# Replacements in an antibody Fv against PqqD

Target, pyrroloquinoline quinone biosynthesis protein PqqD from Micrococcales (residues written without a prefix): MNAAYRPGPDTGVTVSDDGLSVYVARLPGGPLVVLDGAAALIWVEATTGPATGWVSRVADAVGQAEDAIAADVTAFVADLRARELLQPLAQDESARGTEPA

Starting Fv (heavy chain H: and light chain L:, each numbered sequentially): VH: QVQLQESGPGLVKPSQTLSLTCSFSGFSINSLFFAAGWIRQPSGKGLEWLAHISYDDNKRYNPSLKSRLTISKDTSKNQVSLKITSVTAADTAVYFCARSTTSFPYFDSWGQGTLVTVSS VL: DIQMTQSTSSLSASVGDRVTITCRASQSVIGNLNWYQQKPGKAVKLLIYWASSLESGVPSRFSGSGSGTDYTLTISSLQQEDFATYFCQQDLLLPYTFGQGTKLEIK

Backbone model:
């Protein structure tokens, strides 16, 4: 199942050895953005987890109801997109029109 | 619209503790990605970053001043505070608070600043 | 600590001029470089973040460029309200540090 998002164009991504930080860099020449805490969780679930239920998985990881964090998550994703660090995956690519019963 | 307002004592005697408060309006400091910092400017001089605090209570201090600084927040009052102990004339400055986010540490909103004079 | 140097402390210019202000870091800040405008008695204003990104609500006559250690702020056609002091600032490594400022004055 595809993720909801992928890194923006010319964007490098590295996860820290302990998995608690995500380093995101625009190439070439920066900037470097360090995501930790809830920001790191959002990045990972948005870019690598299944698109279905990804905000709920973030909510579970931070110990809050999805409705309690939804506005903050939406705003943060919008900020990443406006800064071209994140872009939506096309949900209608080769998966269009085919689903298992 | 987000607004920040510094409040301070105006005049402080040497060796005392300087206490500053930043009140936020138009934005909740309990927001998931909130961060804020304090910056000061002595008369006719440049800007010096002092400290910042994030929503999860992570605190960072300028190492040159760390032993004298305490930053804190009170989410019920929507305020961030800074204390500087053992002040001297070198601490005379305009003090600014400013908002950032934990992931985007540039300061996108600033208060107007409050002058603090350390004088006998 | 990363030292930020604005070699020009003061510039004189006229309305309509193109103005360039420079900033040098003591080591590469890899685009983690911001520009601020300061006027007496007013809140400091963010103009440019990440070397070249224009903050919302800032006029398009402001632009930033540079990489590594060398950065510039450009005002393409100076307006009366642009006479102010301009600071660069790095946000790559703690402590965050600012340039000394460049004061832009009426000629």
């Amino acid at each position: 199942m595809n993720a909801a998002y992928r890194p923006g164009p010319d964007t490098g991504v590295t996860v820290s050895d302990d998995g608690l930080s995500v380093y995101v860099a625009r190439l070439p020449g920066g900037p470097l953005v360090v995501l930790d805490g809830a920001a790191a969780l959002i990045w990972v679930e948005a870019t690598t987890g299944p698109a279905t239920g990804w905000v709920s998985r973030v909510a579970d990881a931070v110990g809050q109801a999805e409705d309690a964090i939804a506005a903050d998550v939406t705003a943060f994703v919008a900020d990443l997109r406006a800064r071209e660090l994140l872009q939506p995956l096309a949900q209608d690519e080769s998966a269009r029109g085919t689903e298992p019963a | 619209q987000v607004q920040l307002q510094e409040s301070g004592p105006g005049l402080v005697k040497p060796s005392q503790t300087l206490s500053l408060t930043c009140s936020f309006s138009g934005f909740s400091i309990n927001s998931l990605f909130f961060a804020a910092g304090w910056i000061r400017q002595p008369s006719g001089k440049g800007l010096e970053w002092l400290a910042h605090i994030s929503y999860d209570d992570n605190k960072r201090y300028n190492p040159s001043l760390k032993s004298r600084l305490t930053i804190s927040k009170d989410t019920s009052k929507n305020q961030v505070s800074l204390k500087i102990t053992s002040v001297t004339a070198a601490d005379t400055a305009v003090y600014f608070c400013a908002r950032s986010t934990t992931s985007f540490p540039y300061f996108d909103s600033w208060g107007q600043g409050t002058l603090v004079t350390v004088s006998s | 600590d990363i030292q930020m140097t604005q070699s020009t402390s003061s510039l004189s210019a006229s309305v309509g001029d193109r103005v360039t202000i420079t900033c040098r870091a003591s080591q590469s800040v890899i685009g983690n470089l911001n520009w601020y405008q300061q006027k007496p008695g007013k809140a400091v204003k963010l103009l440019i973040y990440w070397a070249s990104s224009l903050e919302s609500g800032v006029p398009s006559r402001f632009s930033g460029s540079g990489s590594g250690t060398d950065y510039t702020l450009t005002i393409s056609s100076l307006q009366q309200e642009d006479f102010a002091t301009y600071f660069c600032q790095q946000d790559l490594l703690l402590p965050y540090t600012f340039g000394q400022g460049t004061k832009l004055e009426i000629k």

All structures and effects on binding are computed predictions that have not been tested by experiment.

## Variant 1

Q: What does H:L32F do in CDR-H1?

A: It is predicted to be harmless but brings no gain, so the starting design remains the current lead. The ring keeps leucine's contacts with A38 and D72 and adds I42 and I69. Losing the backbone hydrogen bond to D72, and H:S103's contact with F76, may offset this.

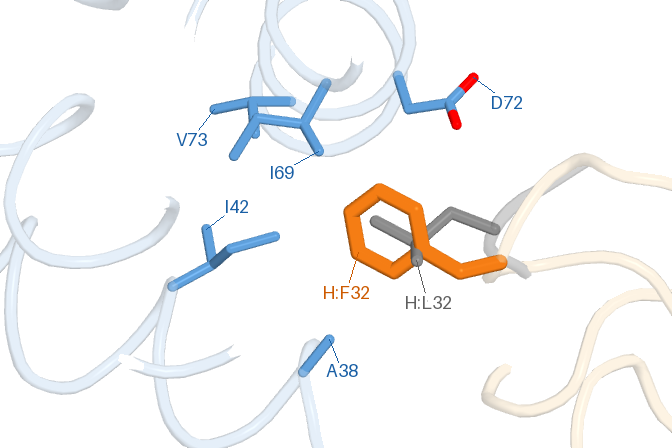
H:L32F, with the old side chain gray, the new one orange, and target residues A38, I42, I69, D72 and V73 blue. Here and below, any dashes link polar atoms that lie close in one sampled model; the description keeps to bonds found in a majority of the models.

## Variant 2

Q: How does L:W50V in CDR-L2 fare?

A: Predicted affinity decreases. Tryptophan lies against P31, V33, R83 and L85, whereas valine reaches only A82 and R83. The smaller side chain probably cannot cover this largely nonpolar patch.

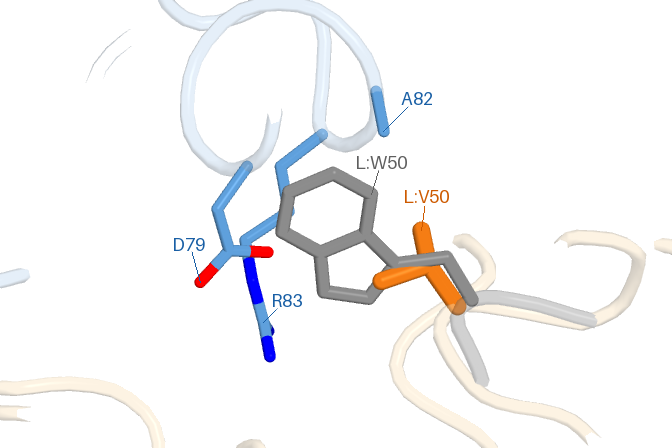
L:W50V near D79, A82 and R83, with the old binder laid onto the new pose.

## Variant 3

Q: What follows from L:N32A in CDR-L1?

A: Predicted affinity is much lower. Asparagine touches P31 and hydrogen-bonds to the backbone of target L32. Alanine's side chain cannot make that bond, a plausible cause, although the variant cannot be placed reliably on the target.

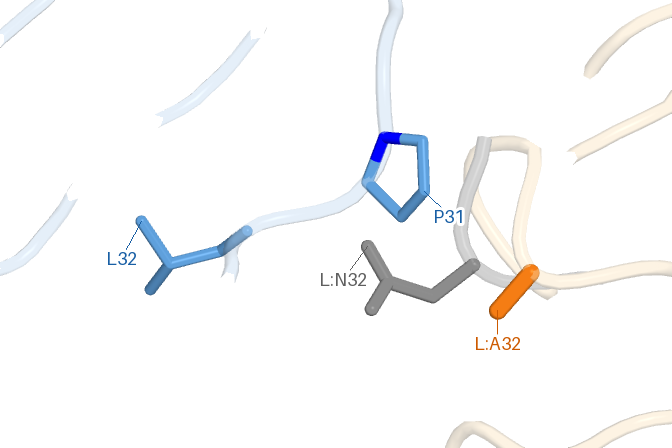
L:N32A beside target residues P31 and L32.

## Variant 4

Q: What happens with H:S103W + L:N32F, in CDR-H3 and CDR-L1?

A: The pair is predicted to be very harmful. The original serine contacts F76 and the asparagine bonds to the target backbone, but no dependable pose emerges for the variant. Crowding by either ring, or the missing hydrogen bond, could be responsible.

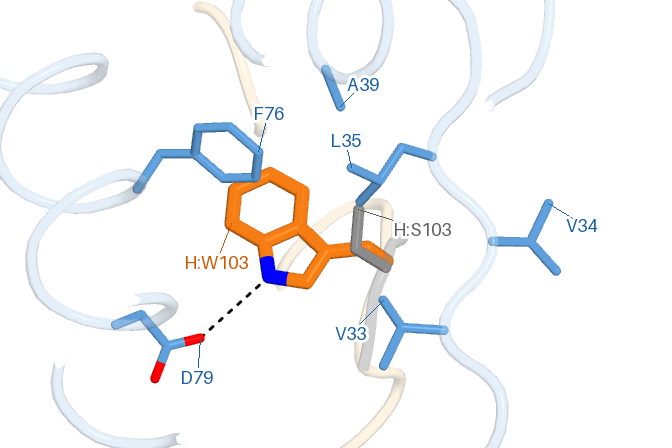
H:S103W near V33, V34, L35, A39, F76 and D79.

## Variant 5

Q: What is the effect of H:S31Y in CDR-H1?

A: Predicted affinity increases, and this variant becomes the current lead. Serine only grazes D72, while tyrosine rests against both D72 and A75. The broader coverage of this helix appears to outweigh H:F33's lost contact with D72.

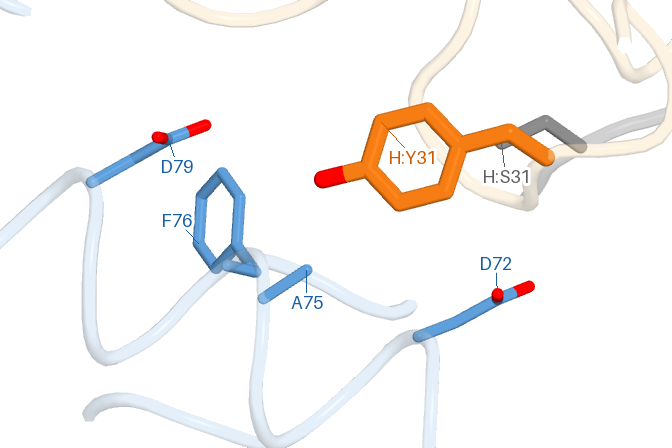
H:S31Y beside D72, A75, F76 and D79.

## Variant 6

Q: How does the current lead respond to H:L32E + H:F33R in CDR-H1?

A: Predicted affinity decreases sharply. In the current lead, H:L32 meets A38 and D72, and H:F33 sits among A38, A39, I42 and F76. The variant's pose is uncertain, but glutamate might repel D72, and arginine would bring a charge into nonpolar surroundings.

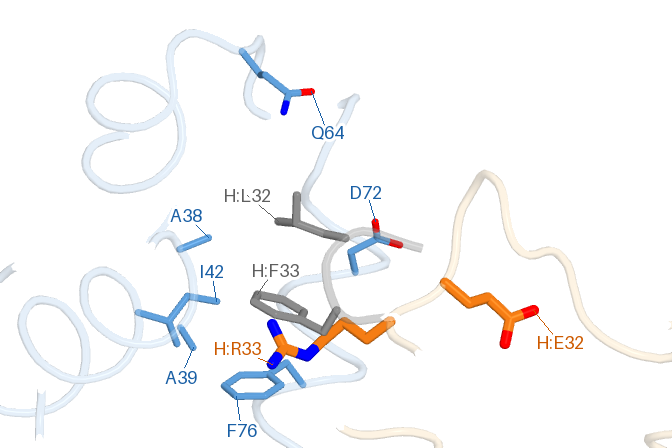
H:L32E + H:F33R laid onto the earlier design's pose, near A38, A39, I42, Q64, D72 and F76.

## Variant 7

Q: What does H:Y31W + H:F104N do, across CDR-H1 and CDR-H3?

A: It is predicted to be harmful. Tryptophan trades tyrosine's packing for a hydrogen bond to D72. Asparagine touches V33 and V34 and bonds to the backbone of target L32 and V34, but gives up phenylalanine's contacts with F76, L80, R83 and L85. The new bonds seem not to repay the lost packing, though neither replacement is isolated.

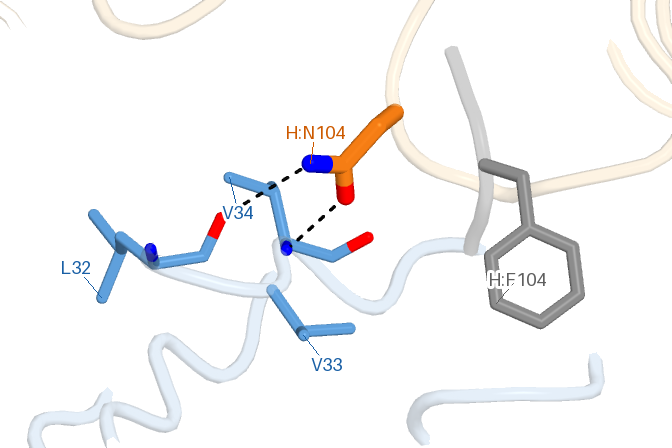
H:F104N near target L32, V33 and V34, with the old binder laid onto the new pose.

## Variant 8

Q: What about H:F104M + L:G31M, in CDR-H3 and CDR-L1?

A: Predicted affinity is far lower. H:M104 contacts only D79, leaving the patch around V33 and L80, while L:M31 rests on P31, which glycine merely brushes. H:L32 also loses its hold on D72. The missing ring is a likely cause, but the light-chain replacement may contribute.

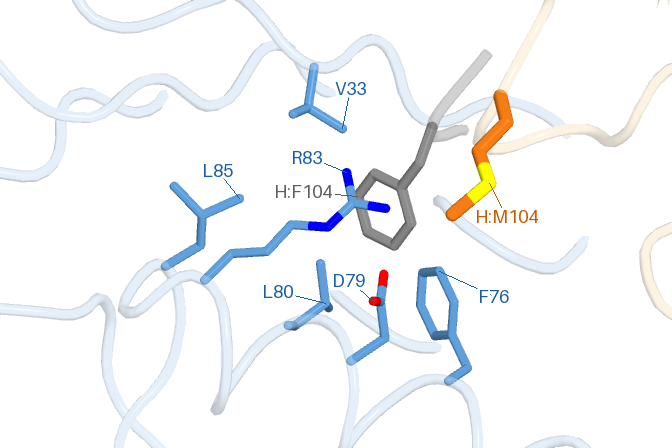
H:F104M with V33, F76, D79, L80, R83 and L85.

## Variant 9

Q: How does H:F33Y + H:Y106N, in CDR-H1 and CDR-H3, turn out?

A: It is predicted to be very harmful. With no trustworthy pose, the explanation is tentative: H:Y33 adds a hydroxyl at a nonpolar site, and H:N106 may be too short to keep tyrosine's hydrogen bond to R83.

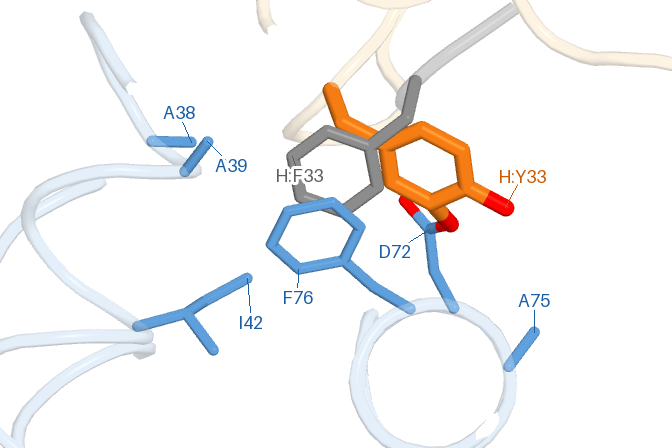
H:F33Y among A38, A39, I42, D72, A75 and F76.

## Variant 10

Q: What does the framework replacement L:Y49F do?

A: Predicted affinity is essentially unchanged, and the current lead keeps tyrosine. Tyrosine leans on R83 while phenylalanine hardly reaches it, suggesting that this contact contributes little here.

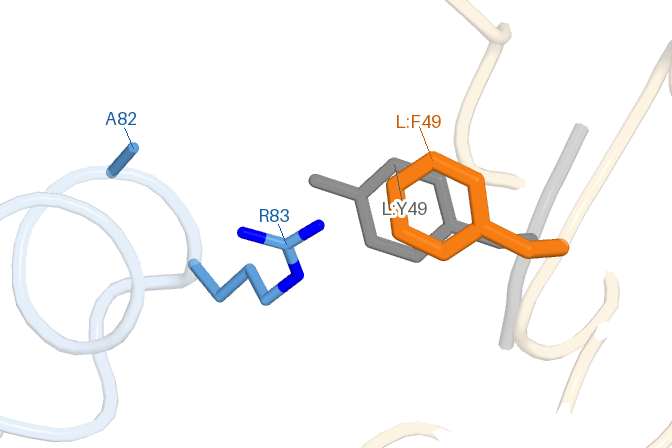
L:Y49F beside A82 and R83.

## Variant 11

Q: What happens with H:F104S alone in CDR-H3?

A: Predicted affinity decreases greatly. Serine hydrogen-bonds to R83, and H:R60 gains a salt bridge with D36, but the ring's packing against V33, F76, L80, R83 and L85 disappears. As in variant 7, polar gains apparently cannot stand in for a large hydrophobic side chain.

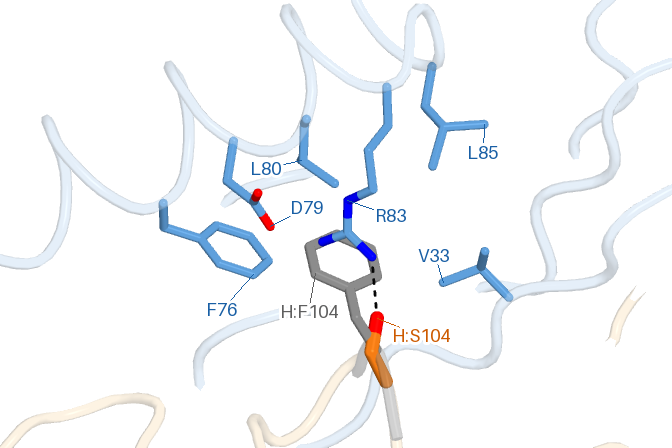
H:F104S with V33, F76, D79, L80, R83 and L85.

## Variant 12

Q: How does H:Y31R in CDR-H1 fare?

A: Predicted affinity is lower. Arginine keeps contact with D72 and forms a salt bridge to it, but loses A75. A surface ion pair competes with water and may be worth less than tyrosine's packing.

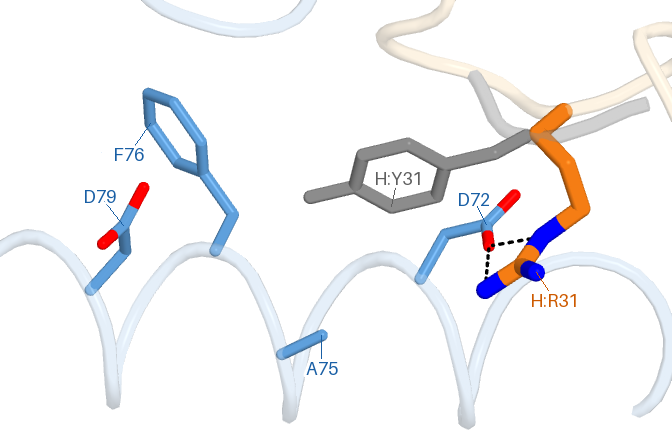
H:Y31R beside D72, A75, F76 and D79.

## Variant 13

Q: And H:Y31H at the same position?

A: It is predicted to be harmful. Histidine only skims D72 and misses A75, and H:S103 loses contact with F76. The smaller, more polar ring probably covers the helix less well.

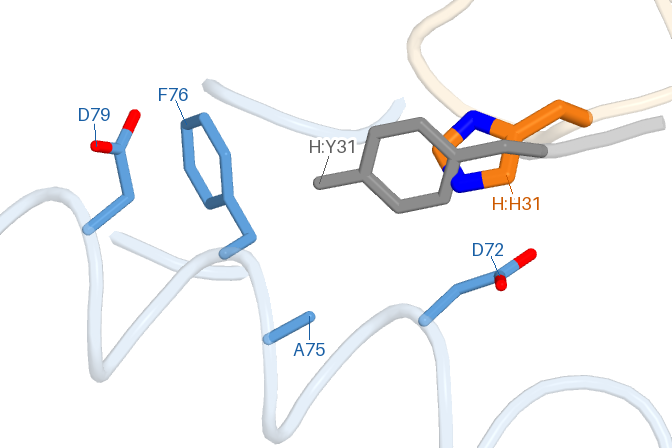
H:Y31H near D72, A75, F76 and D79.

## Variant 14

Q: What follows from H:Y106E in CDR-H3?

A: Predicted affinity is higher, and H:Y106E joins H:S31Y in the current lead. A hydrogen bond to R83 becomes a salt bridge, so charge complementarity is the likely benefit. Elsewhere, H:F104 gains contact with D79 and L:I30 loses contact with target L32.

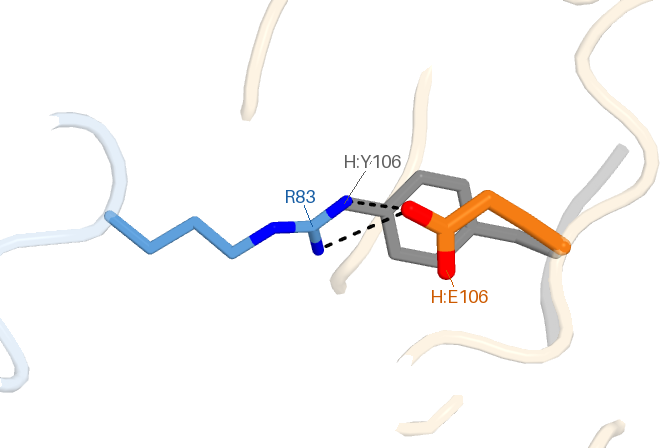
H:Y106E beside R83.

## Variant 15

Q: What is the effect of H:A35V + H:S103A, in CDR-H1 and CDR-H3?

A: The pair is predicted to be helpful, and both replacements enter the current lead. Their own contacts do not explain this: neither H:A35 nor H:V35 steadily touches the target, and H:A103 only brushes A39 and F76, where serine rests on F76.

The loops may instead settle differently. H:F33 gains V73, H:Y55 hydrogen-bonds to Q64 and H:D56 meets G37, while H:L32 lets go of D72 and H:F33 of A38. Neither replacement can be credited alone.

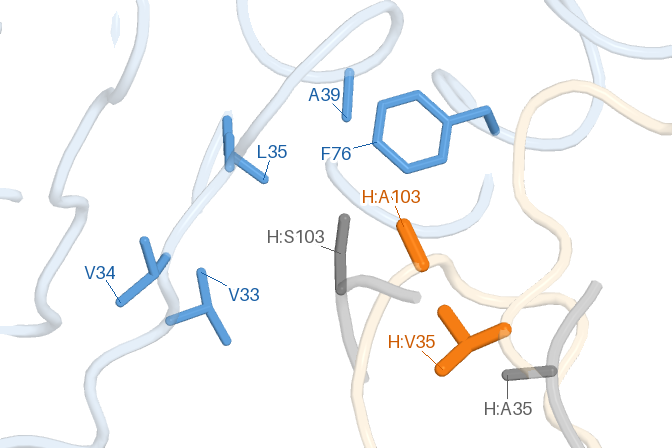
H:A35V + H:S103A, with V33, V34, L35, A39 and F76.

## Variant 16

Q: What happens with H:E106Y + L:I30S, in CDR-H3 and CDR-L1?

A: Predicted affinity decreases steeply. The salt bridge to R83 gives way to a glancing tyrosine contact, and H:F104 and L:Y49 also lose R83. L:S30 touches P31 in place of isoleucine's G29 and G30. Variant 14 points to the lost glutamate, but the serine's share is unknown.

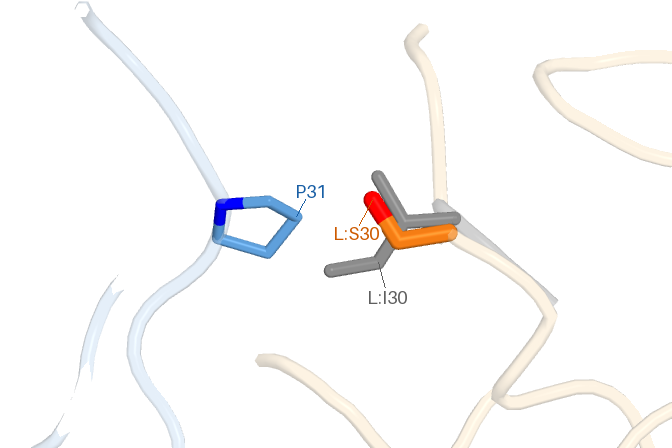
L:I30S near P31, with the old binder laid onto the new pose.

## Variant 17

Q: What does H:T102K do in CDR-H3?

A: It is predicted to be very harmful. Threonine sits at the fringe of F76, D79 and R83, whereas lysine brings a positive charge close to R83. Repulsion is the probable cause, and H:F104 also loses contact with L80.

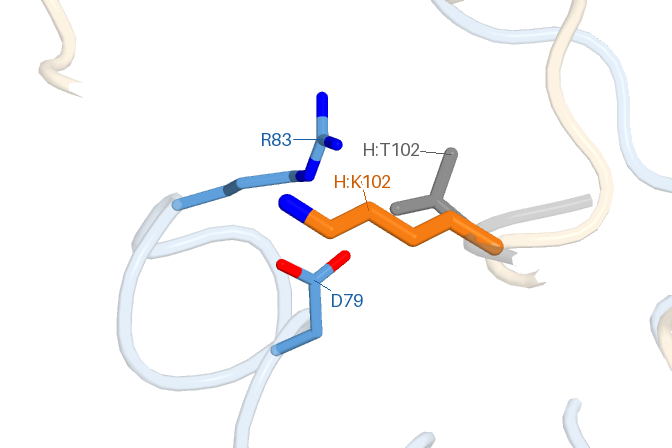
H:T102K near D79 and R83.

## Variant 18

Q: How does H:E106F in CDR-H3 fare?

A: Predicted affinity is much lower. Phenylalanine forfeits the salt bridge to R83 and makes no lasting target contact, while H:F104 gains F76 but loses L80 and R83. This supports the inference that the position benefits from negative charge more than from a ring.

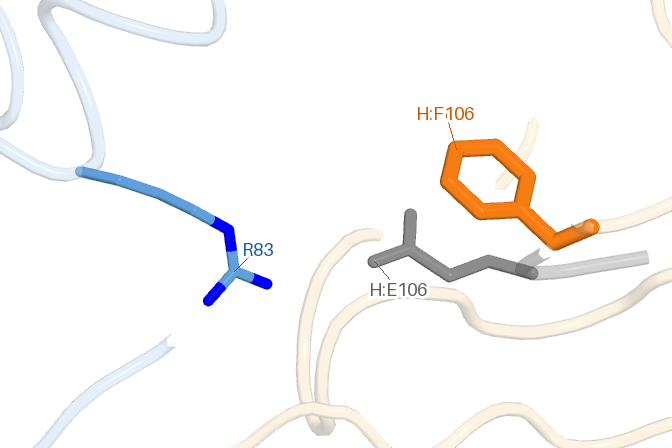
H:E106F with target residue R83.

## What this target wants from a binder

The best design overall carries H:S31Y + H:A35V + H:S103A + H:Y106E. Its predicted affinity is far higher than the starting design's, and its interface is modeled with confidence.

Final sequence: VH: QVQLQESGPGLVKPSQTLSLTCSFSGFSINYLFFVAGWIRQPSGKGLEWLAHISYDDNKRYNPSLKSRLTISKDTSKNQVSLKITSVTAADTAVYFCARSTTAFPEFDSWGQGTLVTVSS VL: DIQMTQSTSSLSASVGDRVTITCRASQSVIGNLNWYQQKPGKAVKLLIYWASSLESGVPSRFSGSGSGTDYTLTISSLQQEDFATYFCQQDLLLPYTFGQGTKLEIK

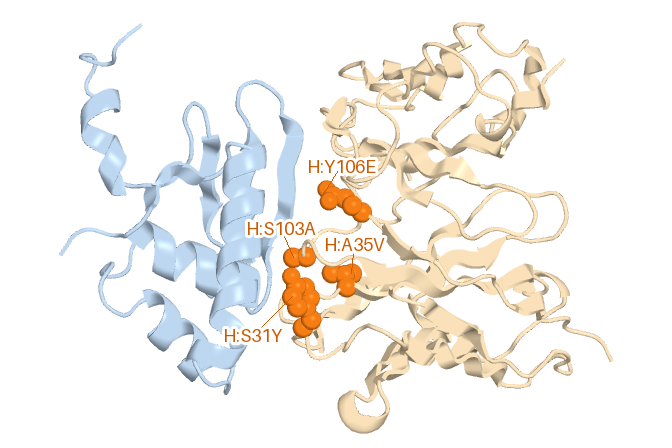
The final complex, with the target pale blue, the binder pale orange and the side chains that differ from the start as orange spheres.

The predictions favor large aromatic side chains on the target's nonpolar patches: H:F104 against V33, L35 and L80, L:W50 against P31, V33 and L85, and probably H:F33 against I42, V73 and F76, although it is replaced only in pairs. Beside D72, H:Y31 does better than serine, arginine or histidine. H:L32 tolerates phenylalanine, as does L:Y49.

Among polar contacts, the predictions favor an acidic H:E106 paired with R83, and the amide of L:N32 bonded to the backbone of target L32. CDR-H2 adds modeled links from H:Y55 to Q64, H:D56 to the A38 backbone and H:R60 to D36, none probed by replacement. The compact H:V35 and H:A103 are favored as a pair, perhaps for indirect reasons.

The predictions argue against placing a positive charge near R83 in place of H:T102, removing the charge of H:E106 or the amide of L:N32, and shrinking H:F104 or L:W50. A new hydrogen bond or salt bridge appears to be a poor trade here when it costs aromatic packing.